# Editing a nanobody against an EFTu-like domain

The target is the translation elongation factor EFTu-like domain-containing protein from Candidatus Kerfeldbacteria.

Target sequence: MGIQGGNLEDFRGKVIKVFNHIRCVGIEVKKGTLNKGDILMFVKDGSLSLRNPKVYKYTQRIDSIEIDHQPVDKVEKRQRCGVKINIPIPGTLPPNGAVVTRVPAG

Starting nanobody, numbered sequentially along the chain: EVQLVESGGGQVETGGSLRLSCQASGSLSSYFQMAWFRQRPGKEREFVATIYIDNGATTYGSSVKGRFTISRDNAKSTVYLQMNSLKPEDTAVYYCYANWRYGPSWGQGTQVTVSS

Structure prediction before any mutation:
Amino acid sequence: MGIQGGNLEDFRGKVIKVFNHIRCVGIEVKKGTLNKGDILMFVKDGSLSLRNPKVYKYTQRIDSIEIDHQPVDKVEKRQRCGVKINIPIPGTLPPNGAVVTRVPAG
Amino acid sequence: EVQLVESGGGQVETGGSLRLSCQASGSLSSYFQMAWFRQRPGKEREFVATIYIDNGATTYGSSVKGRFTISRDNAKSTVYLQMNSLKPEDTAVYYCYANWRYGPSWGQGTQVTVSS
């Protein structure tokens, strides 16, 4: 039995807002769909400084997704959602403008 | 799957030094960021130091800045924490953390005990 469809390789999103106090980011889906349980990679070029990487990269399984503060299992193209970011290092949330892609589960 | 193995913990007197190692499975180039955290008795796990793998940039927690240095050896797939001027309040279990393409991973920890 295989896993039924999903746009695993063609998903693209963008971080459109960072909520530092609650450690969440807002994501707008640009292509494909975002599903609960997806592994997302956040990438931003140009985060240059002596104290930051040349390219921001972070990956996390997304176990909960909200639209308008309500839990959902799926987010479609053009929709905006909030996701919790679990990285424990201070000051390292995915920045505004980060490109979001899906990492295949394998 | 990621394996992170810490070593180098032990007992040392106040003012002494220790170097912790975290050996990571595979090549360090597979990782985005690595870090050290610690958990002092009765306290929550707290950030100690981090290194970004692509450019080597580092950041430190305020309580250890100037005394601890995070570094790496790509050939050995290892990240280090050099701890100098140790104090009793540095007594803790120290954990290695890594983020890579499939998400975060933690080591099992190594105990550091600083005696008076």
């Amino acid at each position: 039995m295989g896993i039924q469809g999903g746009n695993l390789e063609d998903f693209r999103g963008k971080v459109i807002k960072v909520f530092n106090h609650i450690r969440c980011v807002g994501i707008e889906v640009k292509k494909g769909t975002l599903n609960k349980g997806d592994i997302l990679m956040f990438v931003k070029d140009g985060s240059l400084s002596l104290r930051n990487p040349k390219v921001y990269k972070y990956t996390q399984r997304i176990d909960s997704i909200e639209i308008d503060h309500q839990p959902v299992d799926k987010v479609e193209k053009r929709q905006r959602c909030g996701v919790k970011i679990n990285i424990p290092i201070p000051g390292t949330l995915p920045p505004n403008g980060a490109v979001v892609t899906r990492v295949p589960a394998g | 799957e990621v394996q992170l193995v810490e070593s180098g913990g032990g007992q040392v007197e106040t003012g002494g030094s220790l170097r912790l190692s975290c050996q990571a499975s595979g090549s360090l180039s597979s990782y985005f960021q690595m870090a050290w955290f610690r958990q002092r008795p009765g306290k929550e796990r707290e950030f100690v130091a981090t290194i970004y793998i692509d450019n080597g940039a580092t950041t430190y927690g305020s309580s250890v800045k100037g005394r601890f240095t995070i570094s790496r050896d790509n050939a050995k797939s290892t990240v280090y924490l050099q701890m100098n001027s140790l104090k009793p309040e540095d007594t803790a279990v120290y954990y290695c953390y890594a983020n890579w393409r499939y998400g975060p991973s933690w080591g099992q920890g190594t105990q550091v005990t600083v005696s008076s």

Every structure and every binding outcome below is a computational prediction; no laboratory measurement went into any of them.

## Y52S + N55Q

This design edits two CDR2 residues, and its computed binding is about level with the start, which remains the best design so far. Tyr52 packs on target Pro53; Ser52 has no steady target contact. Asn55 also packs on Pro53, and its side chain hydrogen-bonds to the backbone of target Asn52. Gln55 only grazes Pro53, Lys54 and Val55. Elsewhere, the binder's Gln33 gives up its packing on target Ile89 and gains a hydrogen bond to the backbone of Lys57. That new bond may offset some of the loss.

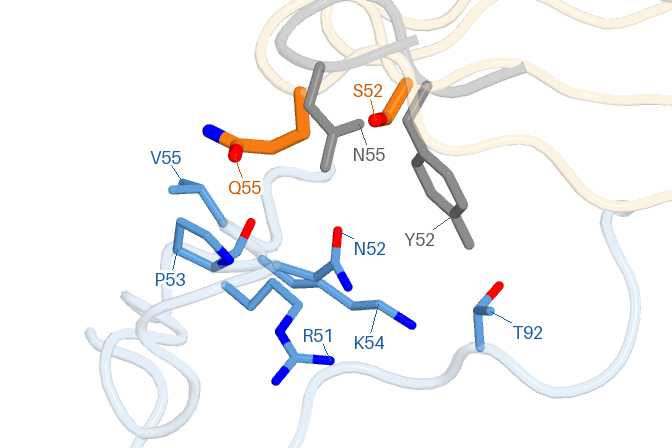
Close-up of Y52S and N55Q, with the old side chains in gray, the new ones in orange and target residues in blue, including Asn52, Pro53 and Lys54. Only one of the repeated predictions is pictured each time, with dashes for its possible hydrogen bonds; the text counts only contacts that most of the models share.

## F32L + G103Q

One edit is in CDR1 and the other in CDR3, and together they are strongly disfavored by the calculation. The start is kept. Phe32 packs on target Met41, Lys57 and Tyr58, while Gly103 lies lightly against Thr59. With both edits in place, the model no longer settles on a reliable placement for the binder, so there are no new contacts to read. Leucine is greasy but not aromatic, and glutamine is much bulkier than glycine; either change could be the problem, and the pair cannot tell them apart.

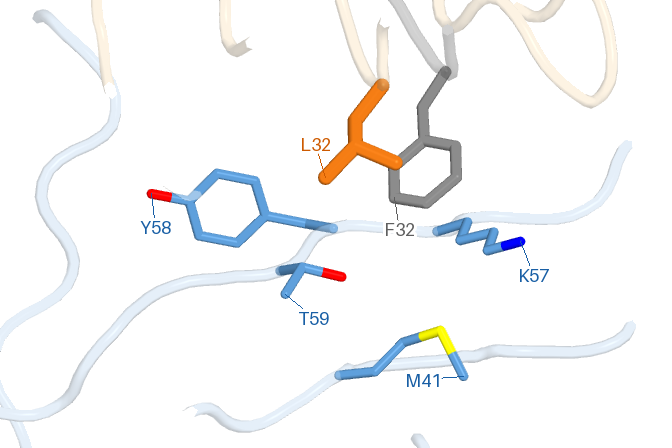
Close-up of F32L beside target Met41, Lys57, Tyr58 and Thr59.

## F32D + Y52F

Here Phe32 in CDR1 becomes a charged aspartate and Tyr52 in CDR2 loses its hydroxyl. Predicted binding is much weaker, and the start stays in place. Before the edits, Phe32 covers target Met41, Lys57 and Tyr58, and Tyr52 rests on Pro53. Afterwards, the binder has no dependable modelled position. A likely reason is that a small, charged side chain cannot replace an aromatic ring against Met41 and Tyr58, though Y52F is never tested alone.

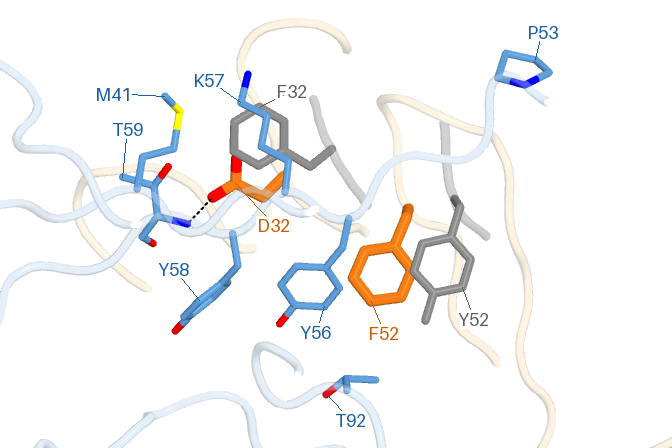
Close-up of F32D and Y52F, with target Met41, Pro53, Lys57 and Tyr58 among the residues drawn.

## F32G + R101Y

This design removes the side chain at CDR1 position 32 and puts an aromatic one at CDR3 position 101. It is predicted to bind more weakly than the start, which is retained. Gly32 only brushes target Lys57, where Phe32 packed on Met41, Lys57 and Tyr58. Arg101 packs on Val103, and its backbone hydrogen-bonds to Thr59; Tyr101 packs on Met41 and Val103 but lacks that bond. Contacts from the binder's Tyr52 to Pro53, Asn55 to Asn52 and Trp106 to Pro88 also disappear. The empty space left by glycine probably contributes, since the new tyrosine covers only part of the lost surface.

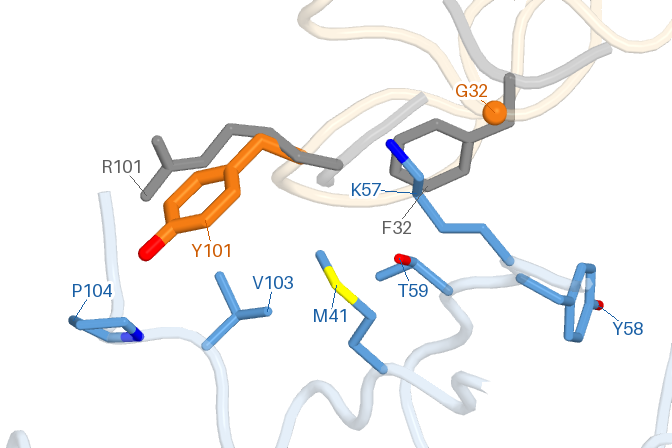
Close-up of F32G and R101Y near target Met41, Lys57, Tyr58, Thr59 and Val103.

## Y97M + R101N

Both edits fall in CDR3, and computed binding goes down sharply. The start is still the best design so far. Tyr97 packs on target Pro88 and Ile89. Arg101 packs on Val103 and holds Thr59 through its own backbone. In the edited design, neither residue can be placed with confidence. Methionine is nonpolar but lacks tyrosine's ring, and asparagine is shorter than arginine, so both edits may remove useful packing; their shares cannot be separated.

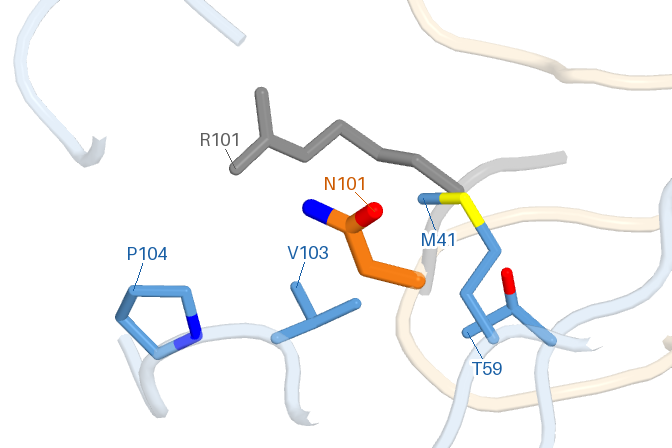
Close-up of R101N beside target Met41, Thr59, Val103 and Pro104.

## A35V + A57P

A small residue at the end of CDR1 and another in CDR2 are replaced, and the result is predicted to bind far more weakly. The start is carried on. Ala35 barely reaches target Ile89, whereas Val35 packs on it. Ala57 packs on Arg51 and Asn52, whereas Pro57 keeps only Asn52. Around them, the binder's Gln33 and Thr50 lose Ile89, and Phe47 loses Pro90. The bulkier Val35 may gain its own contact at its neighbours' expense, but A57P could also contribute.

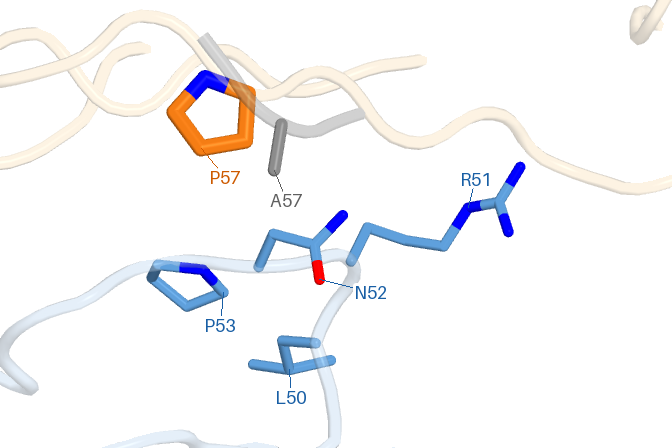
Close-up of A57P beside target Leu50, Arg51, Asn52 and Pro53.

## F32T + Y52M

Threonine goes into CDR1 and methionine into CDR2, an exchange the calculation heavily disfavors; the start is unchanged. Thr32 makes only light contact with target Met41, Lys57 and Thr59. Met52 moves from Pro53 to pack on Lys57. The whole binder shifts: Tyr102 now packs on target Ile39 and Arg61, while Phe37 and Tyr97 lose Pro88, and Asn55 loses its bond to Asn52. Small, non-aromatic Thr32 probably anchors this region poorly, although Y52M changes at the same time.

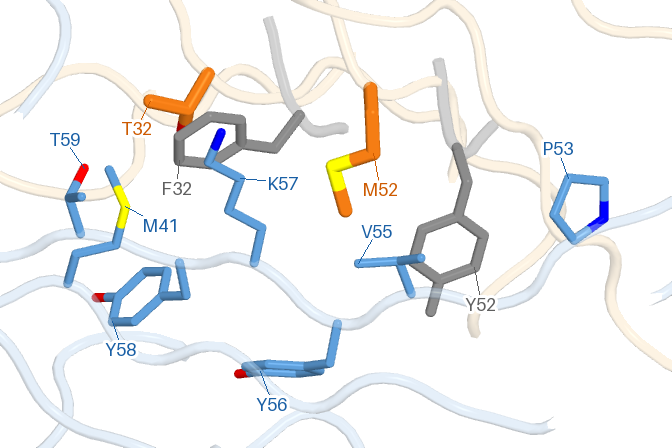
Close-up of F32T and Y52M, with target Met41, Pro53, Lys57, Tyr58 and Thr59 among the residues drawn.

## F32H + D54E

This design puts histidine at CDR1 position 32 and lengthens the acidic side chain at CDR2 position 54. It is predicted to bind more tightly than the start and becomes the best design so far. His32 keeps the packing on target Met41, Lys57 and Tyr58 and adds a hydrogen bond to Thr59. Glu54 packs on Val55, where Asp54 had only grazed Pro53, Lys54 and Val55. The gain comes despite losing Tyr52's packing on Pro53 and Asn55's bond to Asn52. Histidine is both aromatic and polar, which plausibly suits this mixed surface; the longer Glu54 may help too.

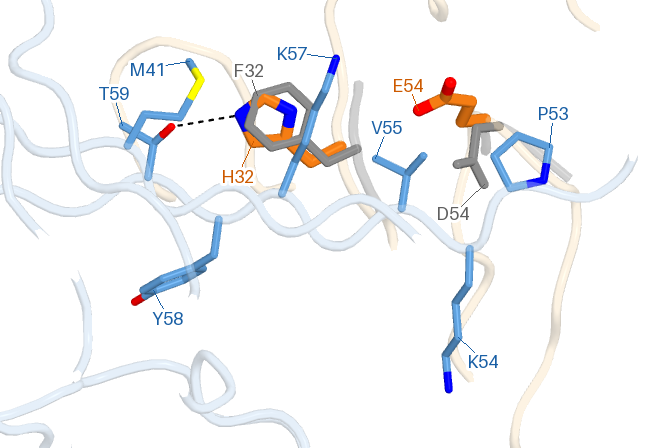
Close-up of F32H and D54E near target Met41, Val55, Lys57, Tyr58 and Thr59.

## Y97K + N99R

Two positively charged residues enter CDR3, and predicted binding drops a long way. The F32H + D54E design is kept. Tyr97 packs on target Pro88 and Ile89; Asn99 packs on Tyr58, and its side chain hydrogen-bonds to the backbone of Thr59. With the edits, the model finds no trustworthy placement. Lysine is a poor substitute for an aromatic ring against proline and isoleucine, and the larger Arg99 may not fit where asparagine did. The two effects remain tangled.

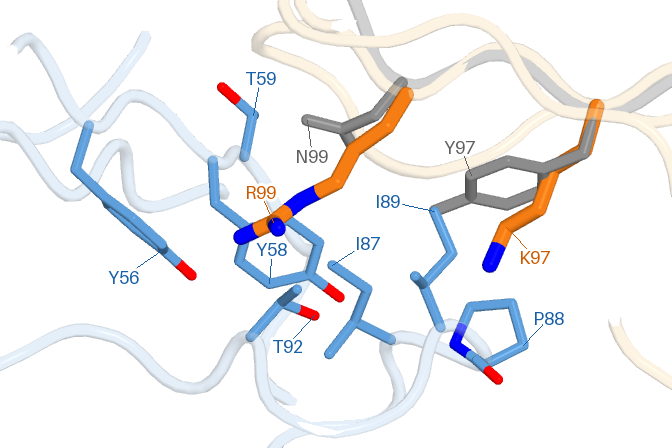
Close-up of Y97K and N99R laid onto the earlier design's pose, with target Tyr58, Thr59, Pro88 and Ile89 among the residues drawn.

## A35M + W100Y

With a long side chain at CDR1 position 35 and a smaller aromatic one at CDR3 position 100, computed binding falls heavily, so the best design so far does not change. Ala35 packs on target Ile89, but Met35 has no steady target contact. Residue 100 touches Thr59 only lightly before and after. Asn99 gains a hydrogen bond to the backbone of Lys57, yet Gln33 and Tyr97 lose Ile89, and Phe47 loses Pro90. Met35 may be too large for its surroundings, though W100Y is not ruled out.

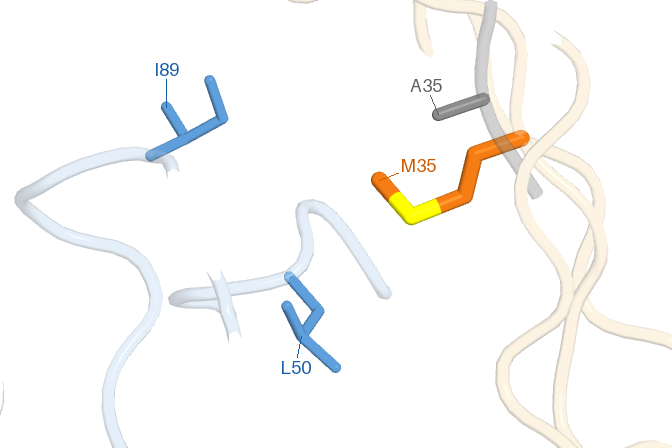
Close-up of A35M beside target Leu50 and Ile89.

## Q33F + A57D

The next design swaps a polar CDR1 residue for phenylalanine and a CDR2 alanine for aspartate. The calculation favors it, and it takes over as the best design so far. Gln33 packs only on target Ile89; Phe33 reaches Tyr58, Ile87 and Ile89. Asp57 lightly touches Pro53 and Lys54, where Ala57 had no steady contact. Tyr97 gives up Ile89 but still packs on Pro88. The likeliest source of the gain is the larger nonpolar surface of Phe33, though A57D arrives with it.

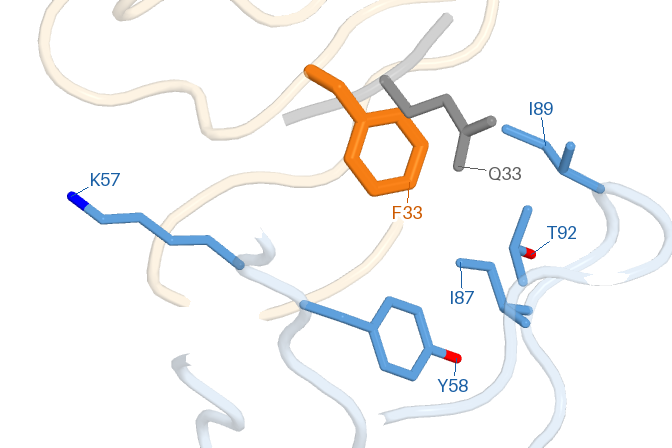
Close-up of Q33F near target Lys57, Tyr58, Ile87, Ile89 and Thr92.

## T50I + Y102W

A greasier side chain in CDR2 and a larger aromatic in CDR3 give a design with far weaker predicted binding, and Q33F + A57D is retained. Ile50 packs on target Ile89 just as Thr50 did. Trp102 keeps Val103, loses Gly106 and gains a side-chain hydrogen bond to the backbone of Pro104. These contacts look nearly intact and do not explain so large a fall.

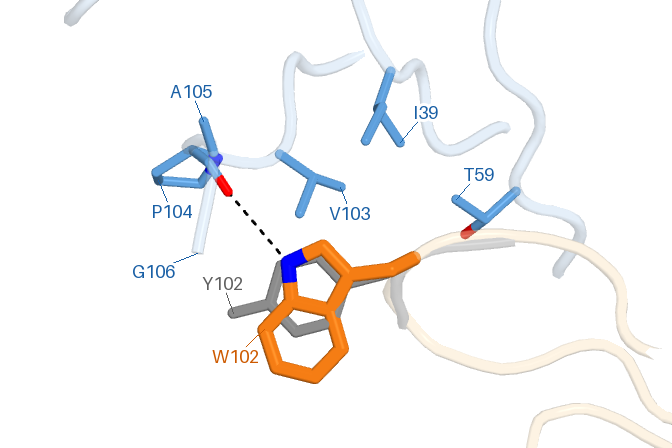
Close-up of Y102W beside target Val103, Pro104 and Gly106, among other residues drawn.

## Y52S + G103H

Serine returns at CDR2 position 52, now alongside histidine at CDR3 position 103. This pair is strongly disfavored by the calculation, and the best design so far stands. Tyr52 packs on target Tyr56 in this background, and Gly103 barely meets Thr59. The edited binder has no reliable modelled placement. Y52S was tolerated in the start alongside N55Q, so the bulk added by His103 is a reasonable suspect, but the background has changed and the case is not proven.

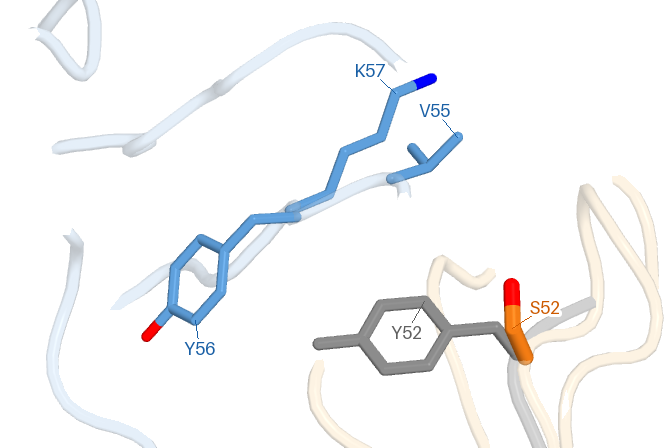
Close-up of Y52S laid onto the earlier design's pose, with target Val55, Tyr56 and Lys57.

## E54W + N99Y

Both edits introduce large aromatics, one in CDR2 and one in CDR3, and predicted binding weakens greatly. The earlier best is kept. Glu54 forms a salt bridge with target Lys57, which tryptophan cannot do. Asn99 packs on Tyr58 and hydrogen-bonds through its side chain to the backbone of Thr59. No dependable pose emerges after the edits. Losing the negative charge opposite Lys57 probably hurts, but Tyr99 may do as much harm.

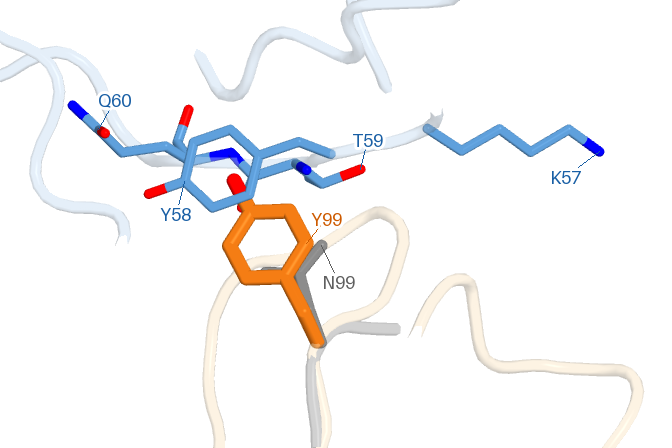
Close-up of N99Y laid onto the earlier design's pose, with target Lys57, Tyr58, Thr59 and Gln60.

## F33R + Y97R

Arginine replaces an aromatic residue in both CDR1 and CDR3. Computed binding goes down by a wide margin, leaving the best design so far in place. Phe33 packs on target Tyr58, Ile87 and Ile89, and Tyr97 packs on Pro88. With two arginines, the binder cannot be placed confidently. Positive charge is a poor match for this largely nonpolar patch, which may be why the pair fails.

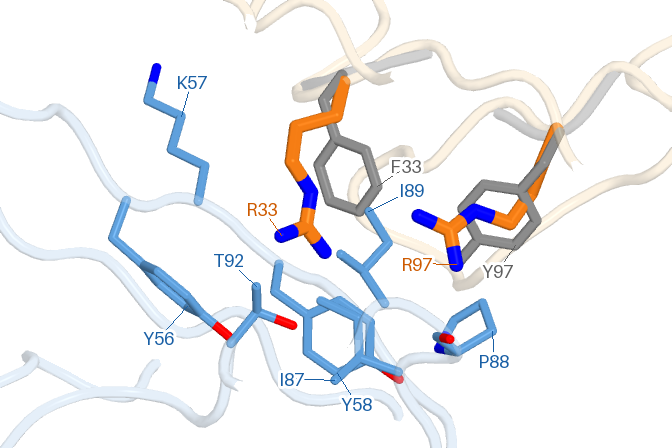
Close-up of F33R and Y97R laid onto the earlier design's pose, with target Tyr58, Ile87, Pro88 and Ile89 among the residues drawn.

## M34L + N55Y

This design makes a conservative change in CDR1 and puts an aromatic residue in CDR2. It is predicted to bind more tightly and becomes the new best design so far. Position 34 has no steady target contact before or after. Asn55 barely touches target Val55, while Tyr55 packs on Lys54 and Val55. Tyr52 regains Pro53, and Asp57 now packs on Pro53 and hydrogen-bonds through its side chain to the backbone of Lys54. The broader surface of Tyr55 probably helps, though M34L could act indirectly.

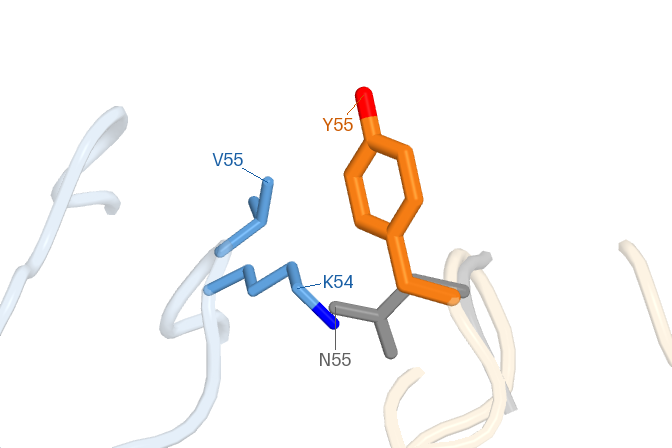
Close-up of N55Y beside target Lys54 and Val55.

## Y97E + N99R

CDR3 position 97 now turns acidic, with arginine again at 99. The calculation disfavors the design by a large margin, so M34L + N55Y is carried forward. Tyr97's packing on target Pro88 and Asn99's contacts with Tyr58 and the Thr59 backbone have no confident replacement. A charged side chain is unlikely to pack on proline as tyrosine does, but N99R again clouds the comparison.

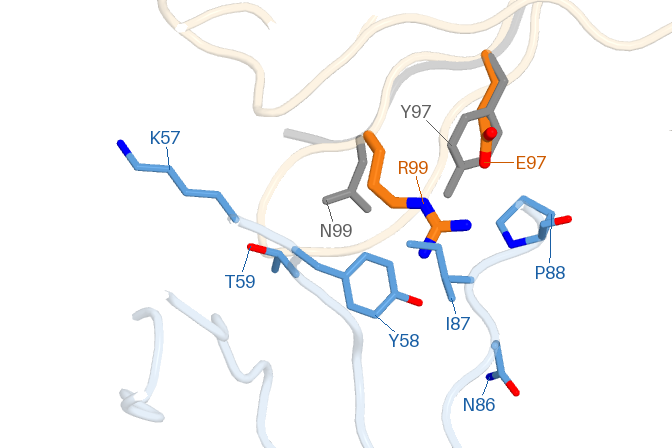
Close-up of Y97E and N99R laid onto the earlier design's pose, with target Tyr58, Thr59 and Pro88 among the residues drawn.

## F33R + Y97N

Arginine at CDR1 position 33 is paired this time with a small polar residue at CDR3 position 97. Predicted binding is much weaker, and the best design so far is unchanged. The binder is modelled in a different position, where Arg33 forms a salt bridge with target Glu66 and Asn97 barely touches Pro71. The original packing of Phe33 on Tyr58, Ile87 and Ile89, and of Tyr97 on Pro88, is gone. One new salt bridge apparently does not make up for two lost aromatic contacts.

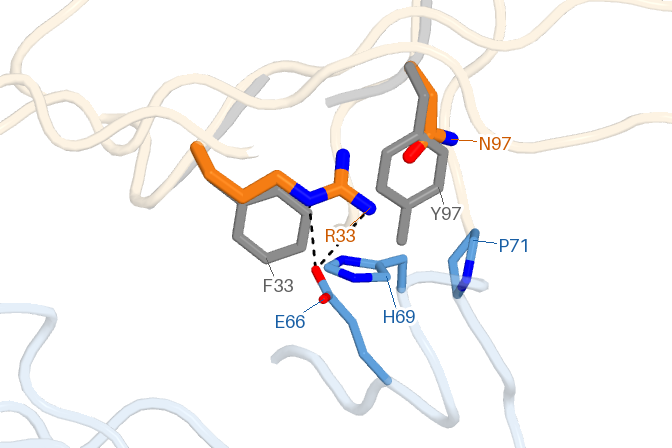
Close-up of F33R and Y97N with the old binder laid onto the new pose, showing target Glu66, His69 and Pro71.

## Y52I + Y102R

A CDR2 tyrosine becomes isoleucine and a CDR3 tyrosine becomes arginine. The design is predicted to bind far more weakly, and M34L + N55Y is kept. Tyr52 packs on target Pro53, and Tyr102 on Val103 and Gly106. Neither replacement has a trustworthy modelled position. Both edits remove an aromatic ring, which may matter at either site.

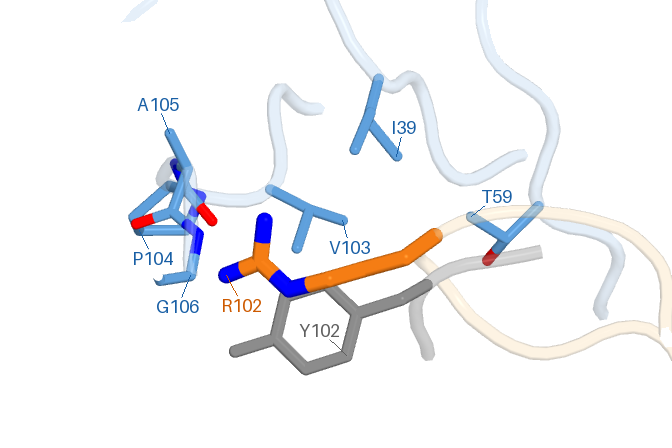
Close-up of Y102R laid onto the earlier design's pose, with target Thr59, Val103, Pro104 and Gly106 among the residues drawn.

## The overall best design

The best design overall carries F32H + Q33F + M34L + D54E + N55Y + A57D, and its predicted binding is far tighter than the start's. Its modelled interface is confident.

Final sequence: EVQLVESGGGQVETGGSLRLSCQASGSLSSYHFLAWFRQRPGKEREFVATIYIEYGDTTYGSSVKGRFTISRDNAKSTVYLQMNSLKPEDTAVYYCYANWRYGPSWGQGTQVTVSS

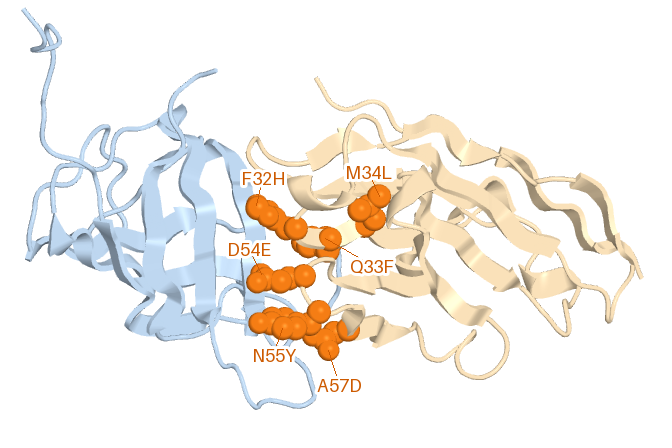
The whole final complex, with the target in pale blue, the binder in pale orange and the side chains that differ from the start as orange spheres.

## What this target wants from a binder

The predictions favor a nonpolar, largely aromatic center facing target Tyr58, Ile87, Pro88 and Ile89. Phe33 and Tyr97 serve it from the loops, with Phe37, Phe47 and Trp106 supporting from the framework. Arginine at 33 fails twice, and every replacement tried at 97 fails, whether charged, polar or simply non-aromatic, but always beside a second edit.

Position 32 wants an aromatic ring that can also form a polar contact. Histidine packs on Lys57 and Tyr58 and bonds to Thr59; leucine, aspartate, glycine and threonine all do worse in their pairs.

Around Lys54 and Lys57, the predictions favor acidic side chains. In the final model, Glu54 pairs with Lys57 and Asp57 with Lys54, while Tyr55 adds packing on Lys54 and Val55. Each arrived with another edit, so its separate value is uncertain. Tyr52 packs on Pro53, but its importance is unclear, since serine there is tolerated once.

In CDR3, the safest course is to keep Asn99, whose side chain holds the Thr59 backbone, along with Arg101 and Tyr102 near Val103. Larger residues at 99 fail, as do both changes at 101 and both at 102, although tryptophan at 102 keeps much of its contact and its failure is unexplained. Bulk at Ala35 and Gly103 is also best avoided, with the same caution that none of these edits was tested alone.